A minibinder against a bacterial OsmC family peroxiredoxin

The binder covered an exposed strand edge and the neighboring hydrophobic helix faces of its target, a bacterial OsmC family peroxiredoxin. One strand of the 73-residue binder paired with that edge, and its first helix lay alongside. All structures and binding effects described here were computed, and none was measured.

Target sequence: MRGGIMIDTDVREYAAQAASTDTFGRVLCSARNHHFVVDGPVQNGCPGEAINPAELFLSGVAACAVELVHVLAKSQAVPLHGIAADIRGTIDRSRPVRPDVSLFNSVHLNFRMKGVTEQQGRQLVEAFKGR

Starting binder: NDDYEFSAFSLLEGMMMSAAAEAAKKDKKDKDKKPSLTLSIAKSKNDPDEWYFVLYLSAFGDPDPGPAEWYNQ

Predicted starting complex, target first:
Amino acid sequence: MRGGIMIDTDVREYAAQAASTDTFGRVLCSARNHHFVVDGPVQNGCPGEAINPAELFLSGVAACAVELVHVLAKSQAVPLHGIAADIRGTIDRSRPVRPDVSLFNSVHLNFRMKGVTEQQGRQLVEAFKGR
Amino acid sequence: NDDYEFSAFSLLEGMMMSAAAEAAKKDKKDKDKKPSLTLSIAKSKNDPDEWYFVLYLSAFGDPDPGPAEWYNQ
Repeated sequence: MRGGIMIDTDVREYAAQAASTDTFGRVLCSARNHHFVVDGPVQNGCPGEAINPAELFLSGVAACAVELVHVLAKSQAVPLHGIAADIRGTIDRSRPVRPDVSLFNSVHLNFRMKGVTEQQGRQLVEAFKGR
Repeated sequence: NDDYEFSAFSLLEGMMMSAAAEAAKKDKKDKDKKPSLTLSIAKSKNDPDEWYFVLYLSAFGDPDPGPAEWYNQ
């Protein structure tokens, strides 16, 4: 197995797959043994009945952020009783970040934290930013 | 804990900073603006134990236009 020749334990690989289906704009995705559907948006003639690629990307960012803040709270002995995140990305076509490429002009990442003081939450966010 | 080695938000920030640098070269009005990351803090109106910590990442350094309705009170 050519993929099994990597012997350096400092190298980690993450992989995912995506394939078209018989339905225009519907994509079957997988990673390891987990499968899920991703739809393009209705404005592109796609079904729009499943999470779209931009939403999937943002979900990964938010999930990583929540997990990291939770780990930081444990390591710093902060009494974090609950954490959730809401994320939004904005693409403004009147002010494109790059011509010919749809990139976010801005992103909001809202951490909703329970059980912390303002200063404790600020400490967690500042630590999160440094990672 | 080294299990959290992939820094998704930092990658997104870096990508947006690189894209903003390209935009500054091509648009004189946007050339005077720099990417920014700002923090706004608000207490939840619905839960006395809950705080909102909102990071706003802007490619052109715009001020946070205000939180969405689910975190703006």

Each trial applied three swaps to the running best, initially the starting binder. Swapped residues always belong to the binder, and the partners they touched belong to the target.

Trial 1 combined A23Q, E50V and V54T. A23 had grazed target V97, while E50 and V54, on the pairing strand, lay against R112 and K114 and against N110, respectively. With these swaps, predicted binding was essentially untouched. Q23 reached V97 and P99, V50 kept both partners, and T54 hydrogen-bonded to N110, apparently for little net gain.

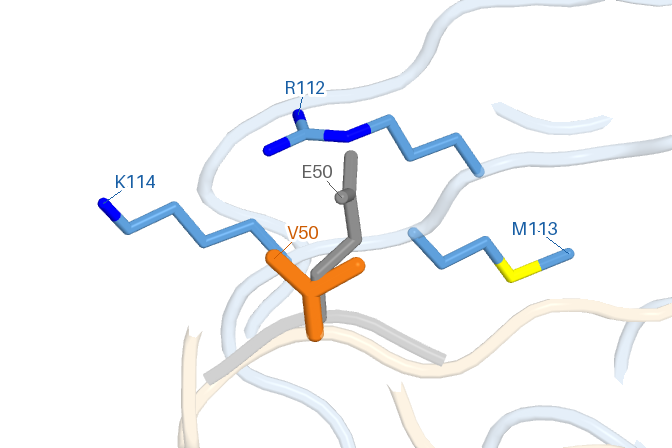
E50V beside target R112 and K114, with the old side chain gray, the new one orange and target residues blue. Dashes in these pictures mark polar contacts in a single prediction; only those that persist from model to model count as bonds in the text.

Trial 2 made E5M, F9L and V54A. E5 had formed a salt bridge with target R12 and a hydrogen bond with Y14, F9 in the first helix had nestled against V61, L109 and F128, and V54 had touched N110. The swaps were expected to lower affinity sharply. M5 traded its polar links for L68 and V71, L9 kept only F128, and A54 still met N110. Lost charge pairing and an underfilled hydrophobic site were both plausible causes.

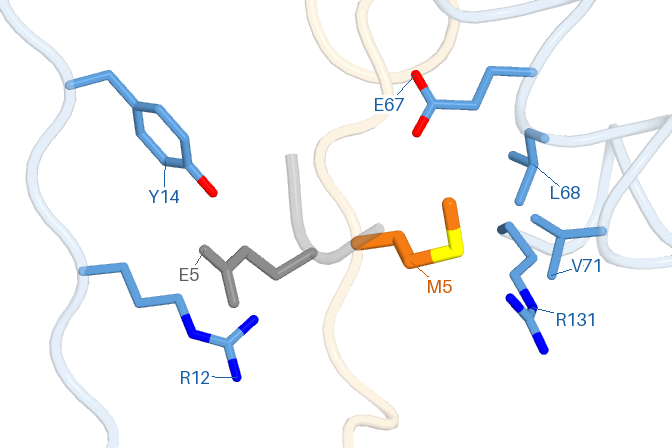
E5M among target R12, Y14, L68 and V71.

Trial 3 made D47R, D49E and F53V. Loop residues D47 and D49 had bonded to target K114 and the G115 backbone, while the strand's F53 ring lay among M113, V116, E118, G121, R122 and V125. Against the target, this made for a far worse predicted binder. Both loop bonds vanished, R47 approached the like-charged R112, and the V53 side chain reached only G121 and V125. Repulsion and lost packing probably both contributed.

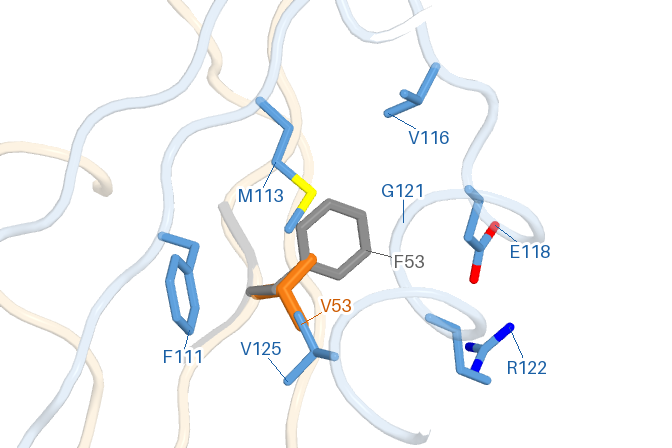
F53V among target M113, V116, G121 and V125.

Trial 4 made E5D, Y52F and W70F. E5 had engaged target R12 and Y14, Y52 had touched N110 and R112, and W70 in the second helix had covered D86 and R88. After these swaps, the modelled complex stayed about as strong. D5 preserved the polar links, F52 kept R112, and F70 added H108 and N110. Retaining charge and aromatic character seemed sufficient.

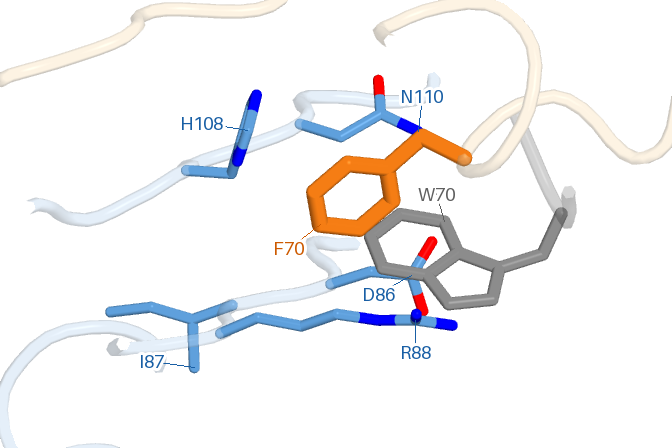
W70F beside target D86, R88, H108 and N110.

Trial 5 made Y4N, F9M and F53W. Y4 had leaned on target V71, and the two phenylalanines had occupied the sites around V61 and M113. Judged against the running best, the variant's predicted hold was much looser. N4 only brushed R12, and M9 lost L109. W53 remained well surrounded, but nearby backbone bonds to M113 and G115 disappeared, suggesting that the larger ring disturbed the strand pairing.

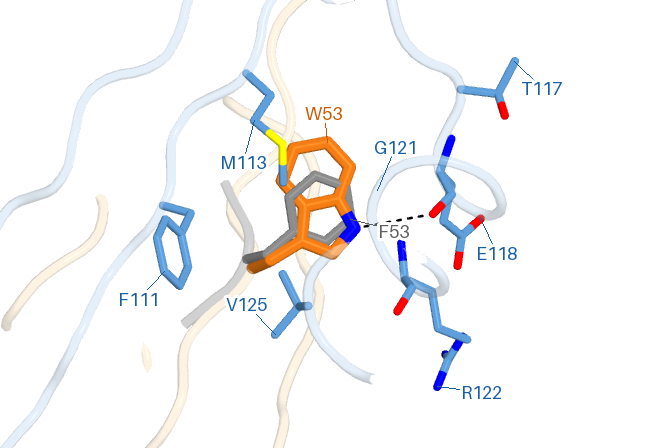
F53W among target F111, M113, E118 and V125.

Trial 6 changed the first helix with F9M, L12Y and M16L. F9 had touched target V61, L109 and F128, L12 had met F57 and V107, and M16 had met F104 and S106. If these swaps were made, binding was predicted to suffer severely. Y12 gained a hydrogen bond to the F104 backbone, but M9 lost L109 and L16 scarcely reached the target. The new bond apparently could not repay the thinner packing.

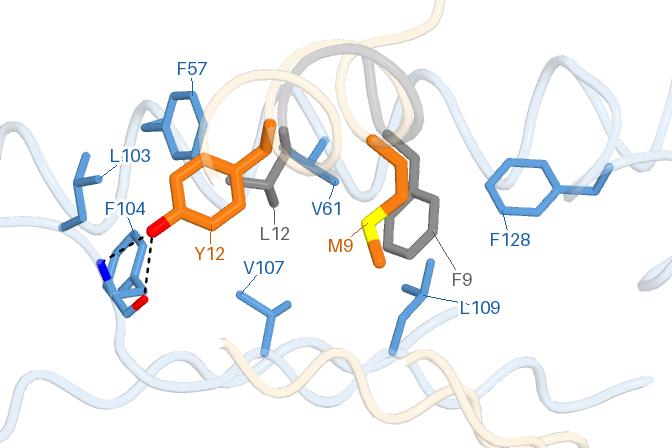
L12Y and F9M among target F57, V61, F104, L109 and F128.

Trial 7 made D2E, L12F and F53L. D2 had skimmed target R12, L12 had rested on F57 and V107, and F53 had sat between M113 and V125. The swaps were expected to lower affinity greatly. The binder could not be placed reliably, so no contacts were available to explain the loss.

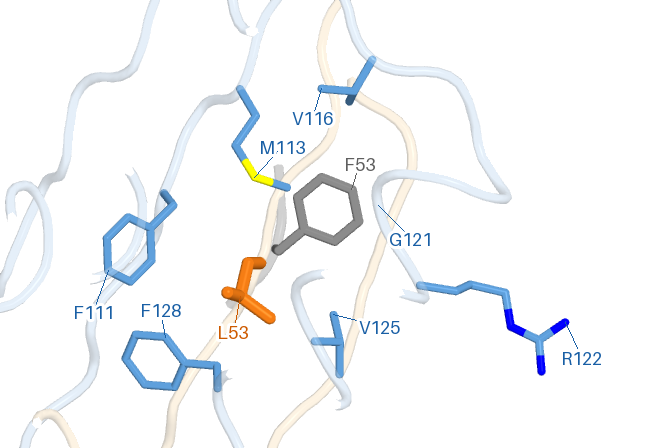
F53L with target F111, M113 and V125.

Trial 8 made Y4F, F9Y and Y56N. Y4 had touched target V71, F9 its hydrophobic site, and Y56 both S106 and H108. The result was a worse binder in the prediction. F4 shifted to C64, E67 and L68, and Y9 kept the old partners. N56 left S106 and hydrogen-bonded to H108, which lost its bond to binder D64. Burying a hydroxyl at position 9 or removing the ring at 56 may have been costly.

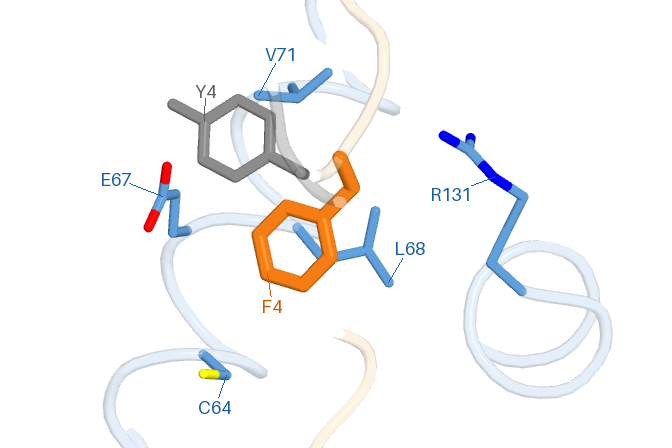
Y4F beside target C64, E67, L68 and V71.

Trial 9 made A23K, L37I and V54N, at positions that had grazed target V97, touched K129 and touched N110, respectively. Owing to these swaps, the modelled complex weakened. Each new residue met the same partner, and although binder Y52 slipped off N110, the contacts offered no clear explanation.

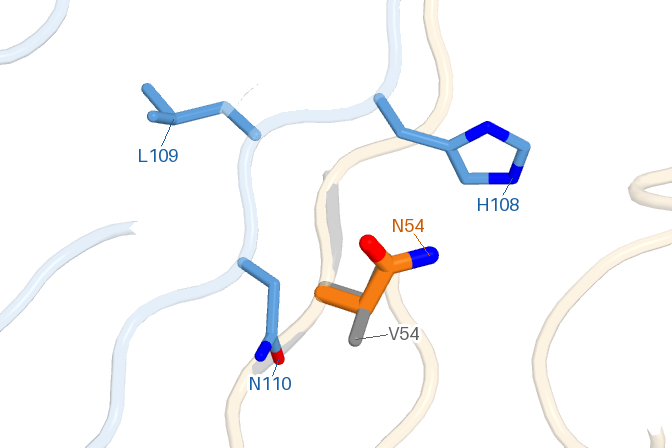
V54N beside target H108, L109 and N110.

Trial 10 made L37A, Y52G and W70R. L37 had lain against target K129, Y52 against N110 and R112, and W70 against D86 and R88. Compared with the running best, the computed hold was looser. A37 and G52 largely lost touch, while R70 bonded to H108 but sat near the positive R88. Lost packing, repulsion and glycine's poor fit to strands were all possible reasons.

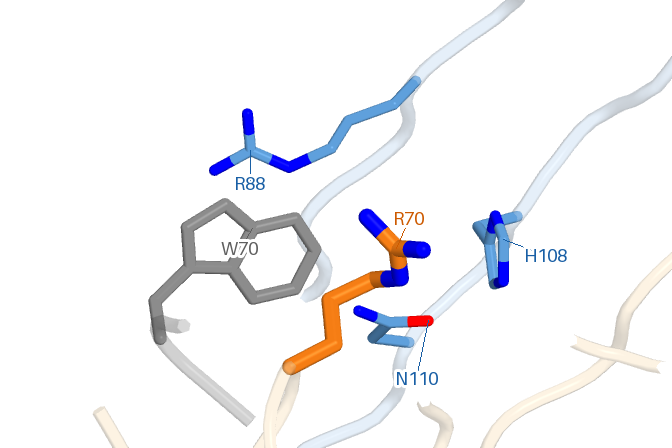
W70R near target R88, H108 and N110, with the old binder laid onto the new pose.

Trial 11 made E13R, D30L and W51T. Neither E13 nor D30 had a lasting partner, while W51 had touched target E118 and bonded through its backbone to M113. With these swaps made, binding was predicted to improve, and the variant became the running best. T51 kept the backbone bond but left E118, R13 brushed K129, and L30 stayed clear. Binder K33 also no longer sat near the like-charged target R95. That relief, or threonine's preference for strands, may have helped, but no swap could be credited alone.

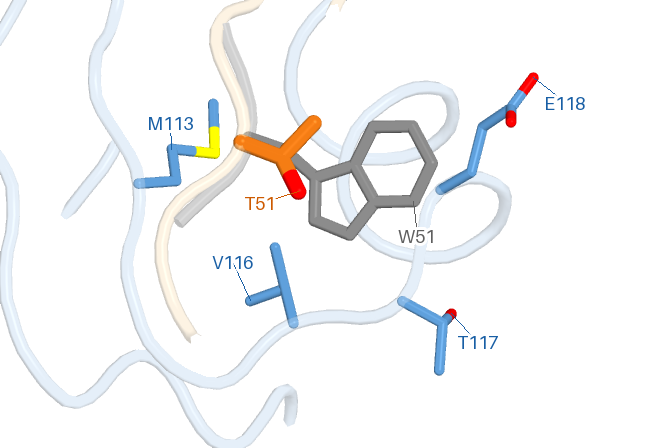
W51T beside target M113 and E118.

Trial 12 made Y4P, L55M and L57K. In the new running best, Y4 touched target R12, L55 lay against V125, F128 and K129, and both leucines made backbone bonds to the target strand. The swaps were expected to cut affinity steeply. P4 moved to L68 and V71, M55 added F111, and the backbone bonds survived, but binder L12, M16 and A59 each lost packing. A lysine beside this hydrophobic region may have unsettled it.

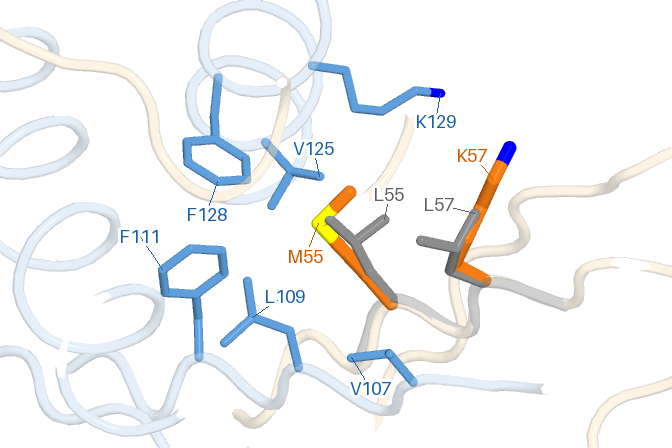
L55M and L57K among target V107, L109, F111 and F128.

Trial 13 made A23Q, A24I and Y52H. A23 had just reached target V97, A24 had no regular partner, and Y52 had lain over N110 and R112. Against the target, this made for a better predicted binder, and all three swaps were carried forward. H52 kept both partners and added a hydrogen bond to N110, Q23 settled on V97, and I24 stayed off the target. Histidine plausibly suited this polar face, although its effect was not isolated.

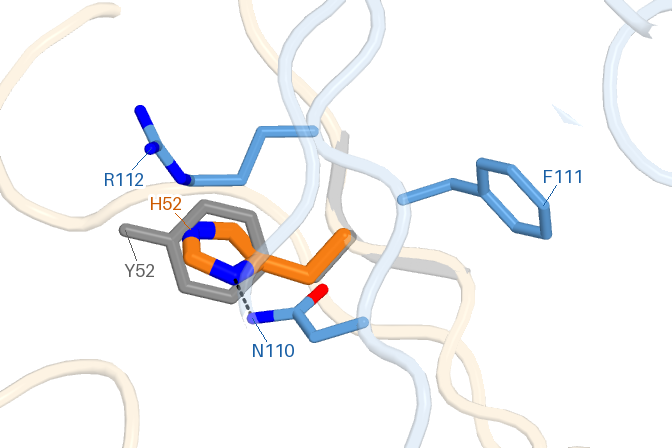
Y52H beside target N110 and R112.

Trial 14 made E50V, V54T and P67T. E50 had touched target K114 and formed a salt bridge with R112, V54 had met N110, and P67 had no stable contact. Following these swaps, the computed complex stayed much as before. T54 bonded to N110 and T67 reached H108, perhaps offsetting the loss of salt bridges from binder positions 47 and 50.

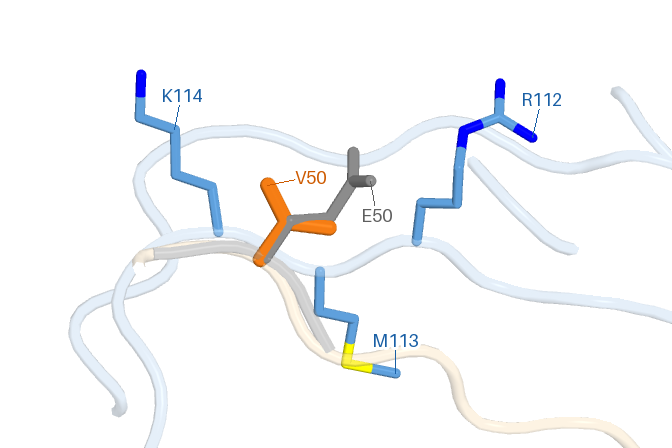
E50V beside target R112, M113 and K114.

Trial 15 repeated E50V and V54T, from the same starting contacts, with S58D, where the serine had skimmed target N105 and S106. Judged against the running best, the predicted hold was neither firmer nor looser. The same salt bridges went, T54 again bonded to N110, and D58 remained peripheral, suggesting another even trade.

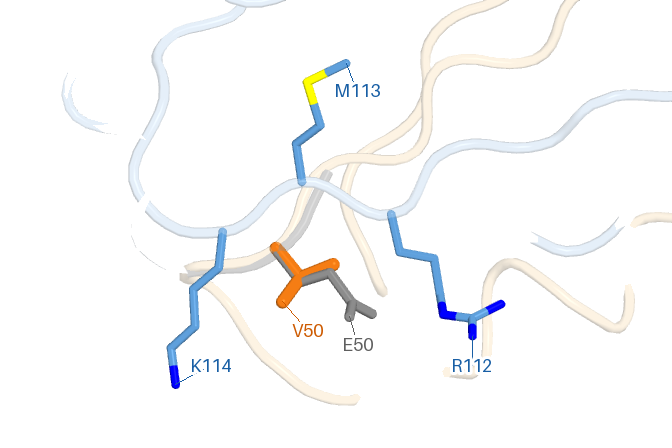
E50V with target R112 and K114.

Trial 16 made F6I, F9V and T51M. F6 had grazed target C64, F9 had touched V61, L109 and F128, and T51 had paired with M113. If these swaps were made, predicted binding would be badly compromised. I6 remained marginal and M51 reached E118, but V9 exchanged L109 for A65, and binder S7 lost its bond to R131. Valine was probably too short to replace the ring.

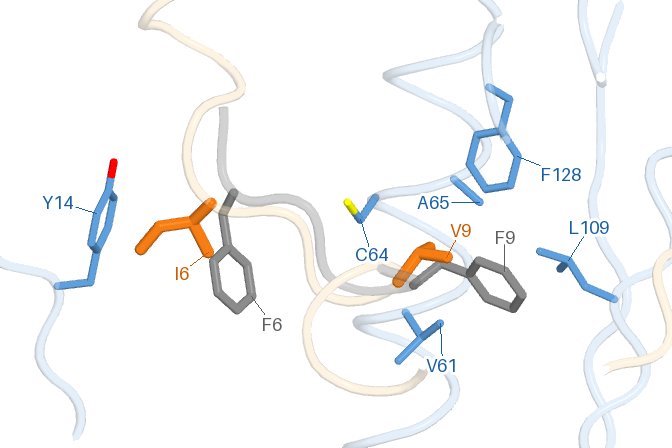
F9V and F6I among target V61, C64, L109 and F128.

Trial 17 made D2Q, F60L and D64N, all in loops. D2 had no consistent partner, F60 had covered target R95, P96 and V97, and D64 had bonded to H108. The swaps were expected to leave affinity about intact. L60 only brushed R95, and Q2 and N64 made no lasting contact, so the old loop contacts seemed dispensable or were offset by new ones along the pairing strand.

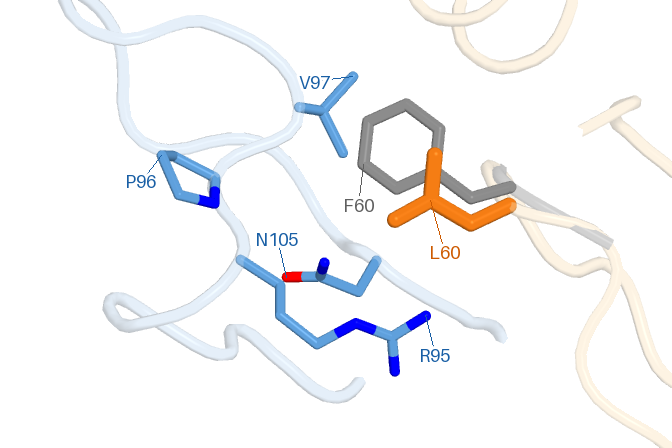
F60L beside target R95, P96 and V97.

The best design overall came from trial 13 and carried E13R, A23Q, A24I, D30L, W51T and Y52H.

Final binder: NDDYEFSAFSLLRGMMMSAAAEQIKKDKKLKDKKPSLTLSIAKSKNDPDETHFVLYLSAFGDPDPGPAEWYNQ

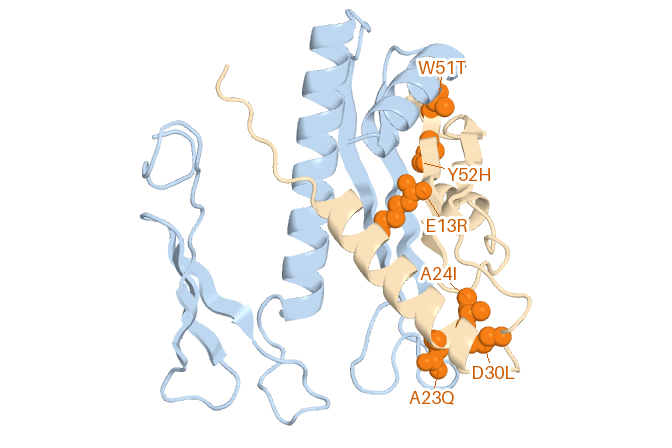
The final complex, with the target pale blue, the binder pale orange and side chains that differ from the start as orange spheres.

The predictions favored a binder whose backbone at positions 51, 53, 55 and 57 paired with the target's strand edge, supported by hydrophobic side chains. They favored phenylalanine at 9, against target V61, L109 and F128, and at 53, between target M113 and V125, along with binder L12, M16, L37, L55 and L57. Every variant altering one of these fared worse, though always with other swaps present.

Around that core, the predictions favored an acid at binder position 5 near target R12 and, within groups of swaps, threonine at 51 and histidine at 52 beside target N110. Binder positions 50, 60 and 64 tolerated change. The predictions argued against shrinking or enlarging the two central rings, putting charge beside the hydrophobic patch, and bringing arginine near target R88 or R112.